Client: Which surface of the RNA-binding protein KhpA does this minibinder cover?

Consultant: A mostly helical face, with a hydrophobic middle and arginines at one edge. Every structure and binding effect here is predicted by computation, not measured.

Client: Here is the target: MKAFVEFVVRSVATRPEAVQVEEAEEAGVRVFRIRVAPEDVGRVIGRQGQVIQAMRTILRAVAARRGERVQVELAQEQPS

And the starting binder: SKILKDVLIILLIILAKASDESEDVVKKFRRYLRRIDDDDDDDDDDVDEILEIVRRFGGKIDPEVLEILLEVLELQ

Here is the predicted structure of the unmutated complex.
Amino acid sequence: MKAFVEFVVRSVATRPEAVQVEEAEEAGVRVFRIRVAPEDVGRVIGRQGQVIQAMRTILRAVAARRGERVQVELAQEQPS
Amino acid sequence: SKILKDVLIILLIILAKASDESEDVVKKFRRYLRRIDDDDDDDDDDVDEILEIVRRFGGKIDPEVLEILLEVLELQ
């Protein structure tokens, strides 16, 4: 699952070398935290959130088939 | 189906990045996205078309990514 997130995010990023995907497990939920260059944040989200929502939907379906729970978060500098 | 739309979005991104020959594939994916977005009643045909594209261009997709996409398509 981590490789999927990394590959998609790097594919949309103008600075793929700045992409970091961190994987953590919190109370049985696997959390993928995405860090990108500030100029790529909108690209990872996509128009109307289509890109990040697509990644979330696909990973949730795969995780559910495997009996796991997953979250995908875009690490932003401000929580607002 | 929303899952099919999401798979097409990811495939479009990956293939547009991975290949100079992606223009025909991008046009196909846009057409499929438009059909799914319009709630076409023939969703079964869309799944078969997506699977064919995945098979034809699977060598251009990271094997781990391909495995995830194929697994999701089996749920449909």
């Amino acid at each position: 699952m981590k490789a999927f997130v990394e590959f998609v995010v790097r594919s949309v990023a103008t600075r793929p070398e700045a992409v970091q995907v961190e994987e953590a497990e919190e109370a049985g939920v696997r959390v993928f935290r995405i860090r990108v260059a500030p100029e790529d944040v909108g690209r990872v989200i996509g128009r109307q959130g289509q890109v990040i929502q697509a990644m979330r939907t696909i990973l949730r379906a795969v995780a559910a088939r495997r009996g796991e729970r997953v979250q995908v978060e875009l690490a932003q500098e401000q929580p607002s | 189906s929303k899952i099919l739309k999401d798979v097409l979005i990811i495939l479009l991104i990956i293939l547009a990045k991975a290949s100079d020959e992606s223009e025909d594939v991008v046009k196909k994916f846009r057409r499929y996205l438009r059909r799914i977005d319009d709630d076409d009643d023939d969703d079964d045909d869309d799944v078969d078309e997506i699977l064919e594209i995945v098979r034809r261009f699977g060598g251009k997709i990271d094997p781990e990514v391909l495995e995830i996409l194929l697994e999701v398509l089996e749920l449909q």

Consultant: Binder helices 1 and 4 lie across the target's Phe4, Phe7, Ala54 and Ile58. Changes are always in the binder, and the residues they touch are the target's. Each candidate builds on the best so far, the incumbent.

Client: What about Lys2 to Asn, Arg30 to Lys and Val72 to Ala? Only Val72, in helix 4, has a steady contact, with Ile58.

Consultant: The predicted effect is neutral, so the incumbent stays. Ala72 only grazes Ile58 and Val62. Binder Ile68 gains Val62, while binder Glu71 loses its salt bridge to Arg65, perhaps an even trade.

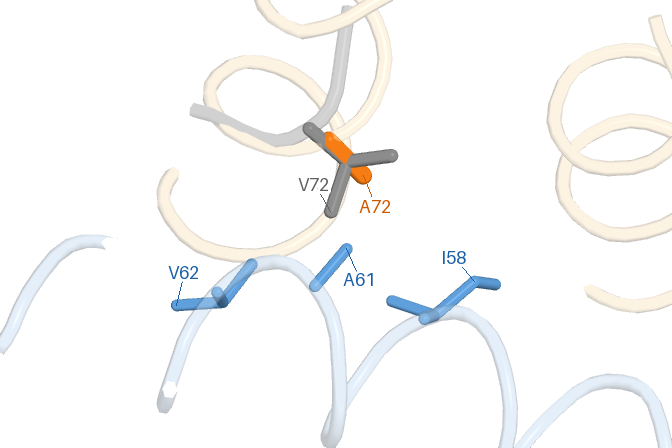
Val72 to Ala near target Ile58, Ala61 and Val62, with the old side chain gray, the new orange and target residues blue. Here and below, any dashes link polar atoms that lie close in one sampled model; the discussion ignores those that don't recur across predictions.

Client: Ile13 to Arg, Val65 to Leu and Leu69 to Phe? Ile13 touches Ser11, Val12 and Val51; the others meet Phe4, and Val65 also Phe7.

Consultant: The modelled interaction gets far weaker, with no reliable placement. Added charge and bulk may both fit this hydrophobic surface poorly.

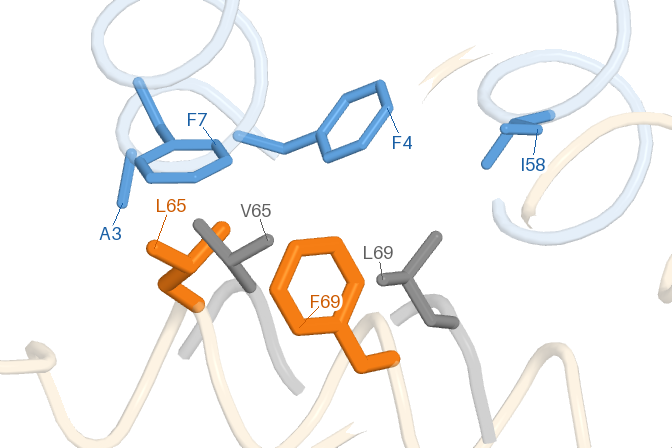
Val65 to Leu and Leu69 to Phe near target Phe4 and Phe7.

Client: Val7 to Ala, Glu71 to Gln and Glu74 to Arg? Val7 rests on Ile58; both glutamates pair with Arg65, and Glu71 also with Arg66.

Consultant: The candidate is inferior by the score, its position uncertain. Putting a positive charge beside arginines could hurt, as could trimming the valine.

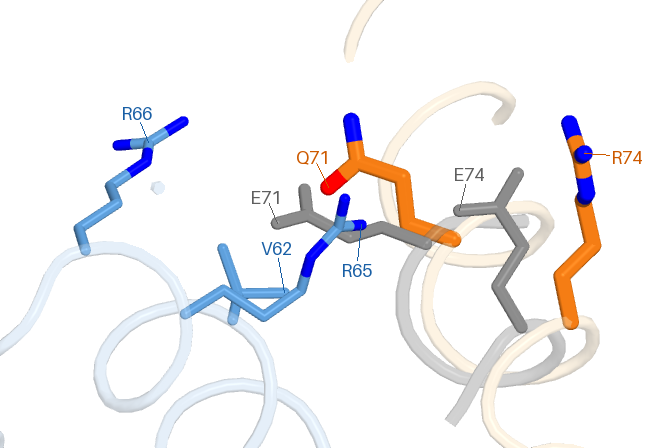
Glu71 to Gln and Glu74 to Arg near target Arg65 and Arg66.

Client: Lys2 to Asn, Leu12 to Ile and Val72 to Ala? Again, only Val72 touches the target, at Ile58.

Consultant: The predicted effect is positive, making this the incumbent. Binder Ile68 again reaches Val62, and binder Asp6 loses a hydrogen bond to Thr57. Only positions 12 and 30 differ from the first candidate, and neither holds a contact, so the gain is unexplained.

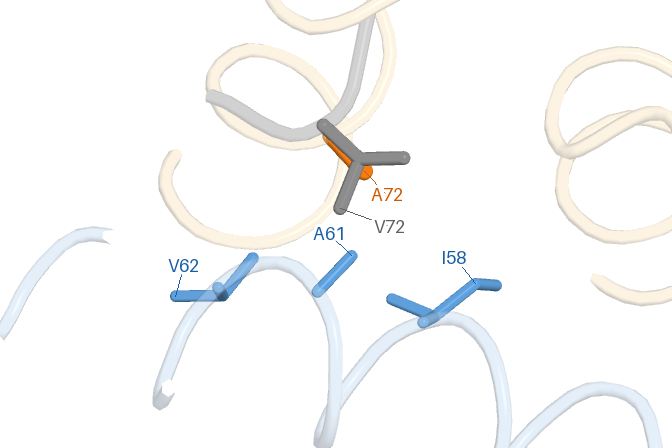
Val72 to Ala beside target Ile58, Ala61 and Val62.

Client: Asp6 to Leu, Ile61 to Met and Leu75 to Phe? Asp6 lies on Ala54, Thr57 and Ile58, Ile61 brushes Phe7, and Leu75 meets Ala61.

Consultant: The predicted effect is strongly negative, and no dependable arrangement emerges. The new side chains may fit badly despite being hydrophobic.

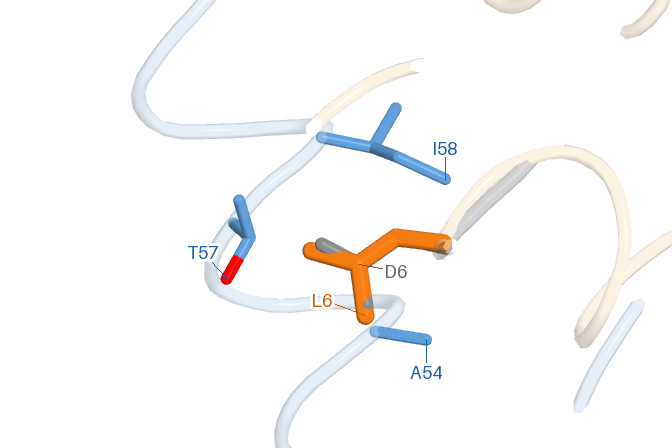
Asp6 to Leu near target Ala54, Thr57 and Ile58.

Client: Val7 to Ser, Ile10 to Glu, Lys17 to Arg and Asp62 to Met? Val7 touches Ile58, and Ile10 covers Phe4, Val8 and Ala54. Lys17 hydrogen-bonds to Ser11's backbone; Asp62 meets Phe7.

Consultant: It is far inferior by the score and cannot be placed reliably. Burying glutamate in the hydrophobic middle is a plausible cause, since charges give up water at a cost.

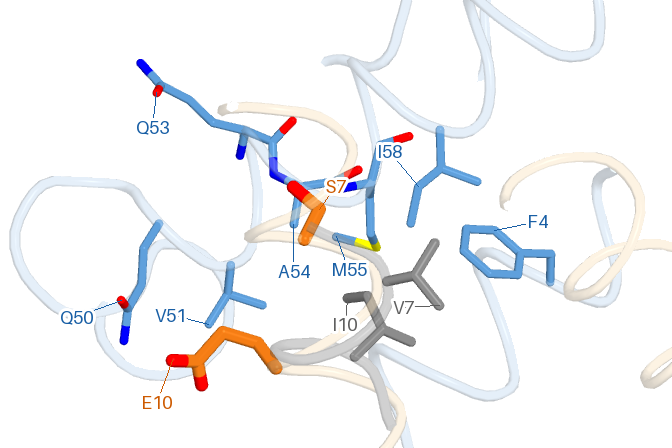
Ile10 to Glu and Val7 to Ser, overlaid on the earlier pose, near target Phe4, Ala54 and Ile58.

Client: Lys60 to Met, Ile61 to Ser and Glu64 to Ile? The first two skim Phe7, and Glu64 touches Ala3.

Consultant: The modelled interaction gets weaker. Met60 has no steady partner, Ser61 contacts Phe7 and Ile64 keeps Ala3. Contacts also form elsewhere, so they hardly explain the decline.

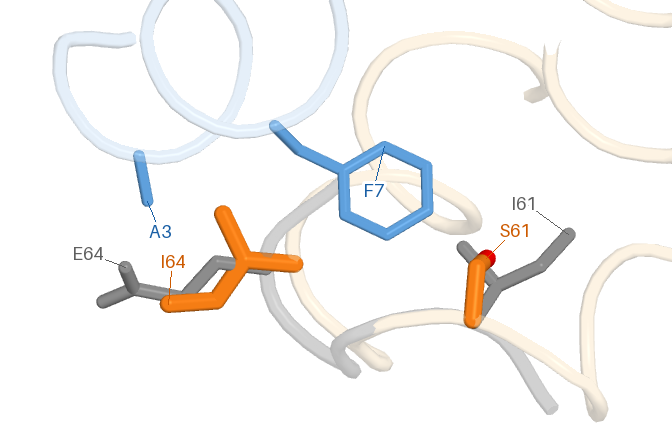
Glu64 to Ile and Ile61 to Ser near target Ala3 and Phe7.

Client: Ile10 to Leu, Ile14 to Leu and Ile68 to Phe? Ile10 covers Phe4, Val8 and Ala54, Ile14 meets Phe7, and Ile68 touches Phe4 and Val62.

Consultant: The predicted effect is negative. All three reach further, Phe68 adding Met1, Ile58 and Leu59. However, binder Ile9 loses Ala54 and binder Glu74 its salt bridge, suggesting the new shapes shift the helices.

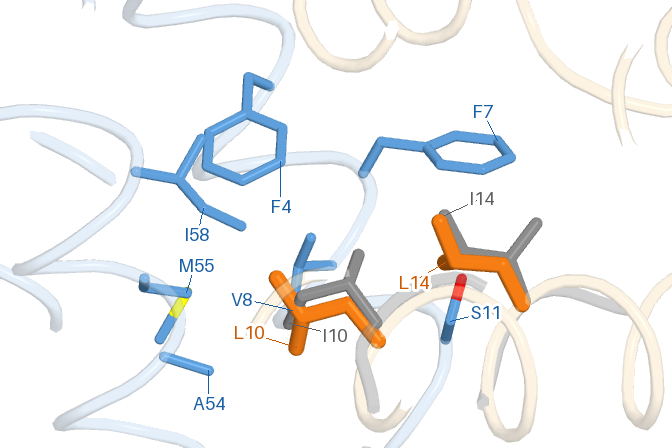
Ile10 to Leu and Ile14 to Leu near target Phe4, Phe7 and Val8.

Client: Val7 to Thr, Ile10 to Glu and Ala72 to Ile? Val7 touches Ile58, Ile10 sits on Phe4, Val8 and Ala54, and Ala72 grazes Ile58 and Val62.

Consultant: The modelled interaction gets much weaker, without a trustworthy pose. Glu10 is again suspect, though both times position 7 also turns polar.

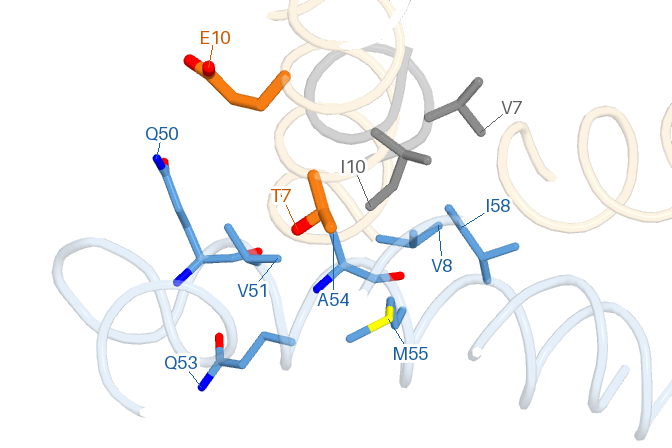
Ile10 to Glu and Val7 to Thr, overlaid on the earlier pose, near target Val8, Ala54 and Ile58.

Client: Asp6 to Asn, Ala16 to Pro, Asp44 to Arg and Glu74 to Ser? Asp6 touches Ala54, Thr57 and Ile58, Glu74 pairs with Arg65, and the others lack steady contacts.

Consultant: Superior by the score, this becomes the incumbent. Asn6 keeps the same neighbors, and Ser74 hydrogen-bonds to Arg65. A neutral amide may suit that uncharged patch, but no change is isolated.

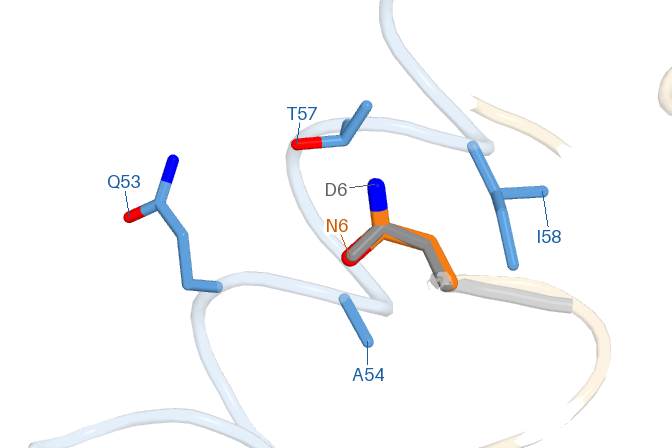
Asp6 to Asn near target Ala54, Thr57 and Ile58.

Client: Asn6 to Ser, Glu71 to Ile and Leu75 to Met? Asn6 touches Ala54, Thr57 and Ile58. Glu71 lies against Val62 and Arg65 and pairs with Arg66; Leu75 meets Ala61 and Arg65.

Consultant: The modelled interaction is essentially unchanged, so the incumbent stands. Ser6 and Met75 keep those contacts. Ile71 retains only Val62, hinting that its salt bridge is dispensable.

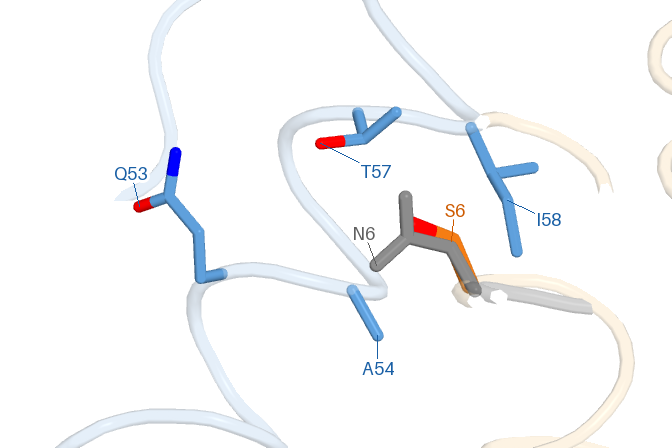
Asn6 to Ser near target Ala54, Thr57 and Ile58.

Client: Ile68 to Leu, Leu69 to Arg and Ala72 to Gln? The first two touch Phe4, Ile68 also Val62, and Ala72 skims Ile58 and Val62.

Consultant: The predicted effect is sharply negative, leaving the pose unresolved. Long polar side chains probably sit poorly against this hydrophobic stretch.

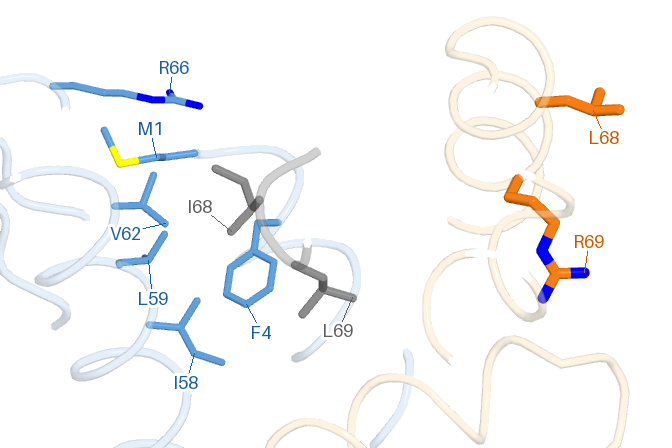
Ile68 to Leu and Leu69 to Arg, overlaid on the earlier pose, near target Phe4, Ile58 and Val62.

Client: Ile3 to Leu, Ile9 to Val and Glu71 to Ile? Ile3 brushes Ala61, Ile9 touches Ala54, and Glu71 meets Val62, Arg65 and Arg66.

Consultant: The score is about level, and nothing carries forward. Leu3 settles against Thr57, Ile58 and Ala61, and Val9 keeps Ala54. Added packing may offset Ile71's loss of both arginines.

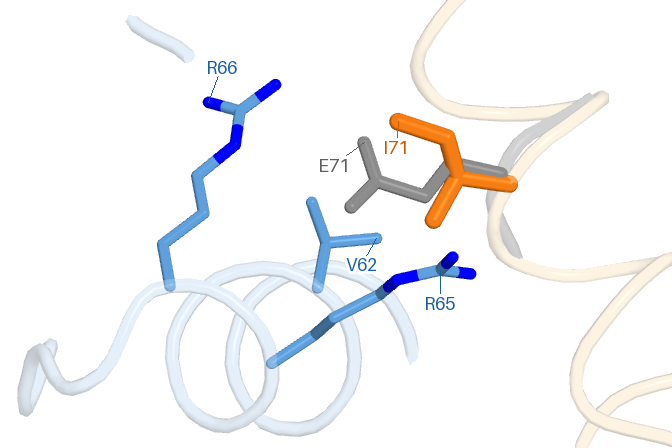
Glu71 to Ile near target Val62, Arg65 and Arg66.

Client: Lys27 to Arg, Ile50 to Val and Leu51 to Thr? They sit in helices 2 and 3, without steady target contacts.

Consultant: The modelled interaction gets stronger, and all three join the incumbent. The replacements make no steady contacts either, so any influence is presumably through the binder's fold.

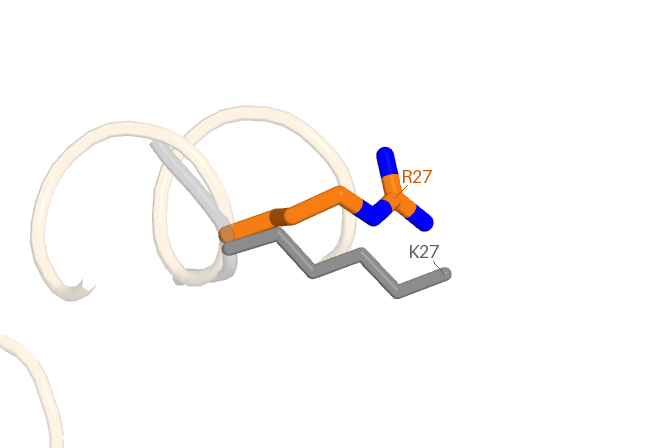
Lys27 to Arg, with no target residue close enough to draw.

Client: Lys5 to Gly, Asp42 to Leu and Asp62 to Pro? None currently holds a target contact.

Consultant: The predicted effect is positive, giving a new incumbent. Pro62 lies against Phe7, and binder Ile68 gains Leu59. Proline may stiffen its loop while offering a nonpolar ring, though the other changes could contribute.

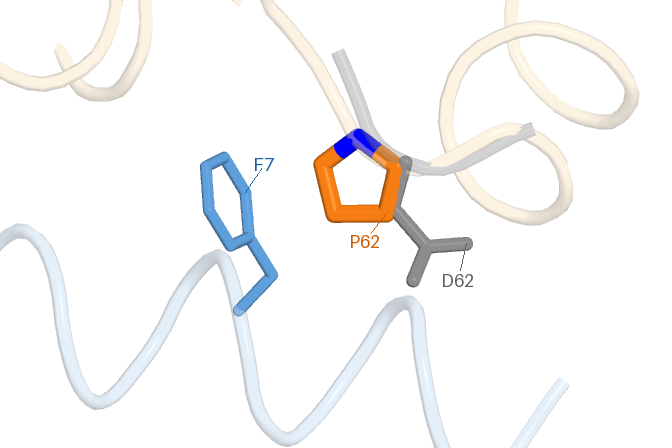
Asp62 to Pro beside target Phe7.

Client: Asn6 to Gln, Val7 to Asn, Ile14 to Lys and Pro62 to Phe? Asn6 touches Ala54, Thr57 and Ile58, and Val7 meets Ile58. Ile14 covers Phe7 and Val8; Pro62 meets Phe7.

Consultant: By the score it is greatly inferior, with no credible placement. Asn7 and Lys14 likely bring polar groups onto hydrophobic surface.

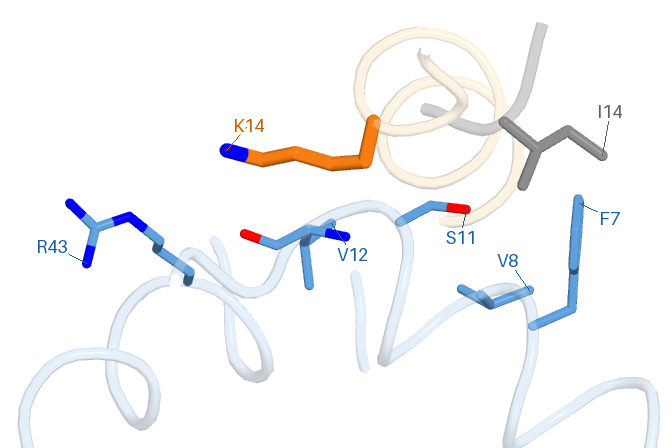
Ile14 to Lys, overlaid on the earlier pose, near target Phe7 and Val8.

Client: Ile9 to His, Pro62 to Ile and Ser74 to Gly? Ile9 touches Gln50 and Ala54, Pro62 meets Phe7, and Ser74 hydrogen-bonds to Arg65.

Consultant: The modelled interaction gets weaker. Ile62 keeps Phe7, but His9 only skims its neighbors and Gly74 loses the bond. Either loss could matter.

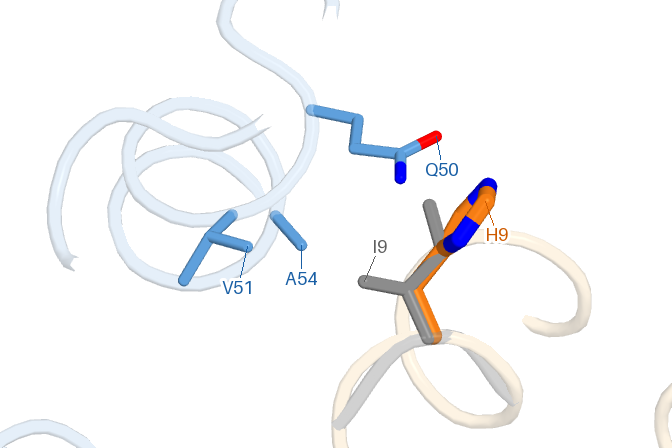
Ile9 to His near target Gln50, Val51 and Ala54.

Client: Asn6 to Trp, Ile9 to Val and Glu67 to Trp? Asn6 touches Ala54, Thr57 and Ile58, Ile9 meets Gln50 and Ala54, and Glu67 pairs with Arg66.

Consultant: The predicted effect is negative. Trp6 adds Gln50 and Gln53, Val9 keeps its partners, and Trp67 holds nothing. The lost salt bridge or the bulk may outweigh the wider coverage.

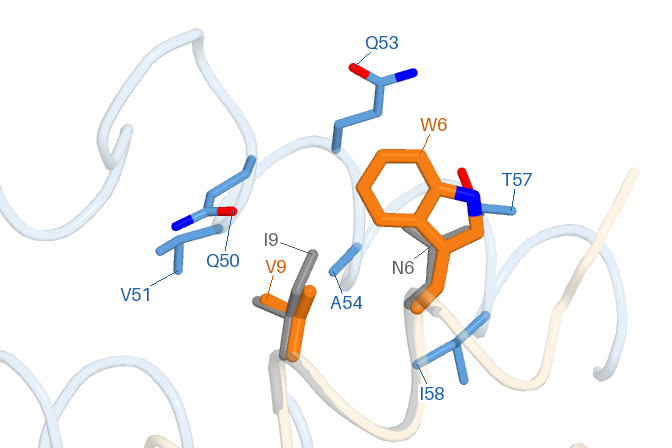
Asn6 to Trp and Ile9 to Val near target Gln50, Gln53 and Ala54.

Client: Ile9 to Glu, Ile14 to Asn and Glu71 to Asp? Ile9 touches Gln50 and Ala54, Ile14 covers Phe7 and Val8, and Glu71 meets Val62, Arg65 and Arg66.

Consultant: The modelled interaction gets far weaker. Asp71 keeps the Arg66 salt bridge, but Glu9 loses Ala54, and Asn14 trades Val8 for a hydrogen bond to Ser11. Binder Ile10 loses Phe4 and Ile58, suggesting helix 1 loosens.

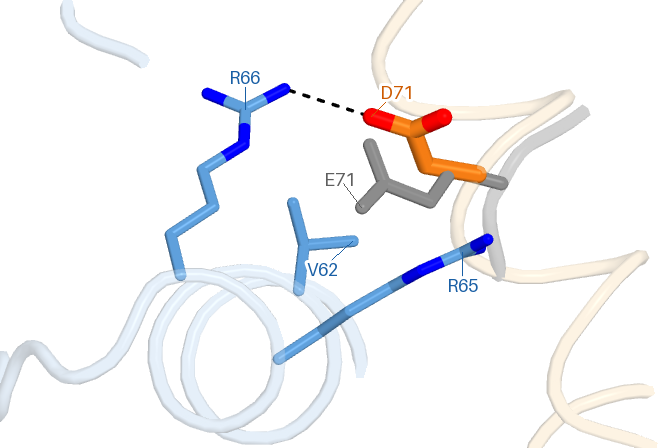
Glu71 to Asp near target Val62, Arg65 and Arg66.

Client: Which design is best overall?

Consultant: The incumbent that introduces Pro62. It is far superior to the start by the score, with a confidently predicted interface: SNILGNVLIILIIILPKASDESEDVVRKFRRYLRRIDDDDDLDRDDVDEVTEIVRRFGGKIPPEVLEILLEALSLQ

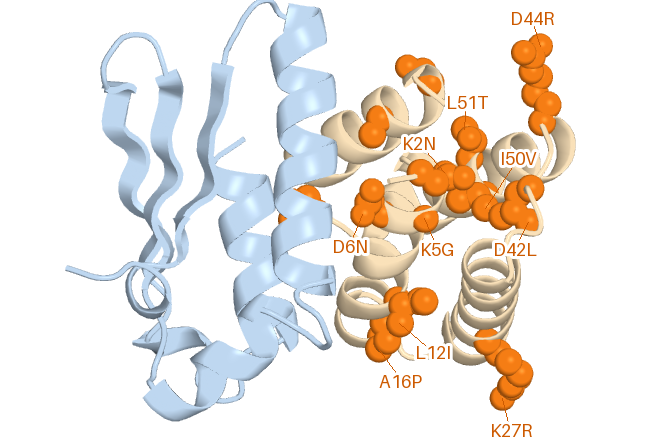
The final complex, target pale blue and binder pale orange, with changed side chains as orange spheres.

Client: What does this target want from a binder?

Consultant: The predictions favor aliphatic side chains over the target's Phe4, Phe7, Val8 and Ile58, supplied by binder Val7, Ile10, Ile14, Val65, Ile68 and Leu69. Binder Ile9 and Ile13 extend the patch to Ala54 and Val51, Pro62 meets Phe7, and Leu75 covers Ala61. Around the rim, they favor a small neutral residue at binder position 6, and acids or hydrogen-bond partners facing the target's Arg65 and Arg66, as binder Glu67, Glu71 and Ser74 do, although position 71 tolerates isoleucine.

They disfavor polar or charged groups in the hydrophobic middle, and bulky aromatics that merely add contacts. Because every candidate combines changes, these preferences remain inferences.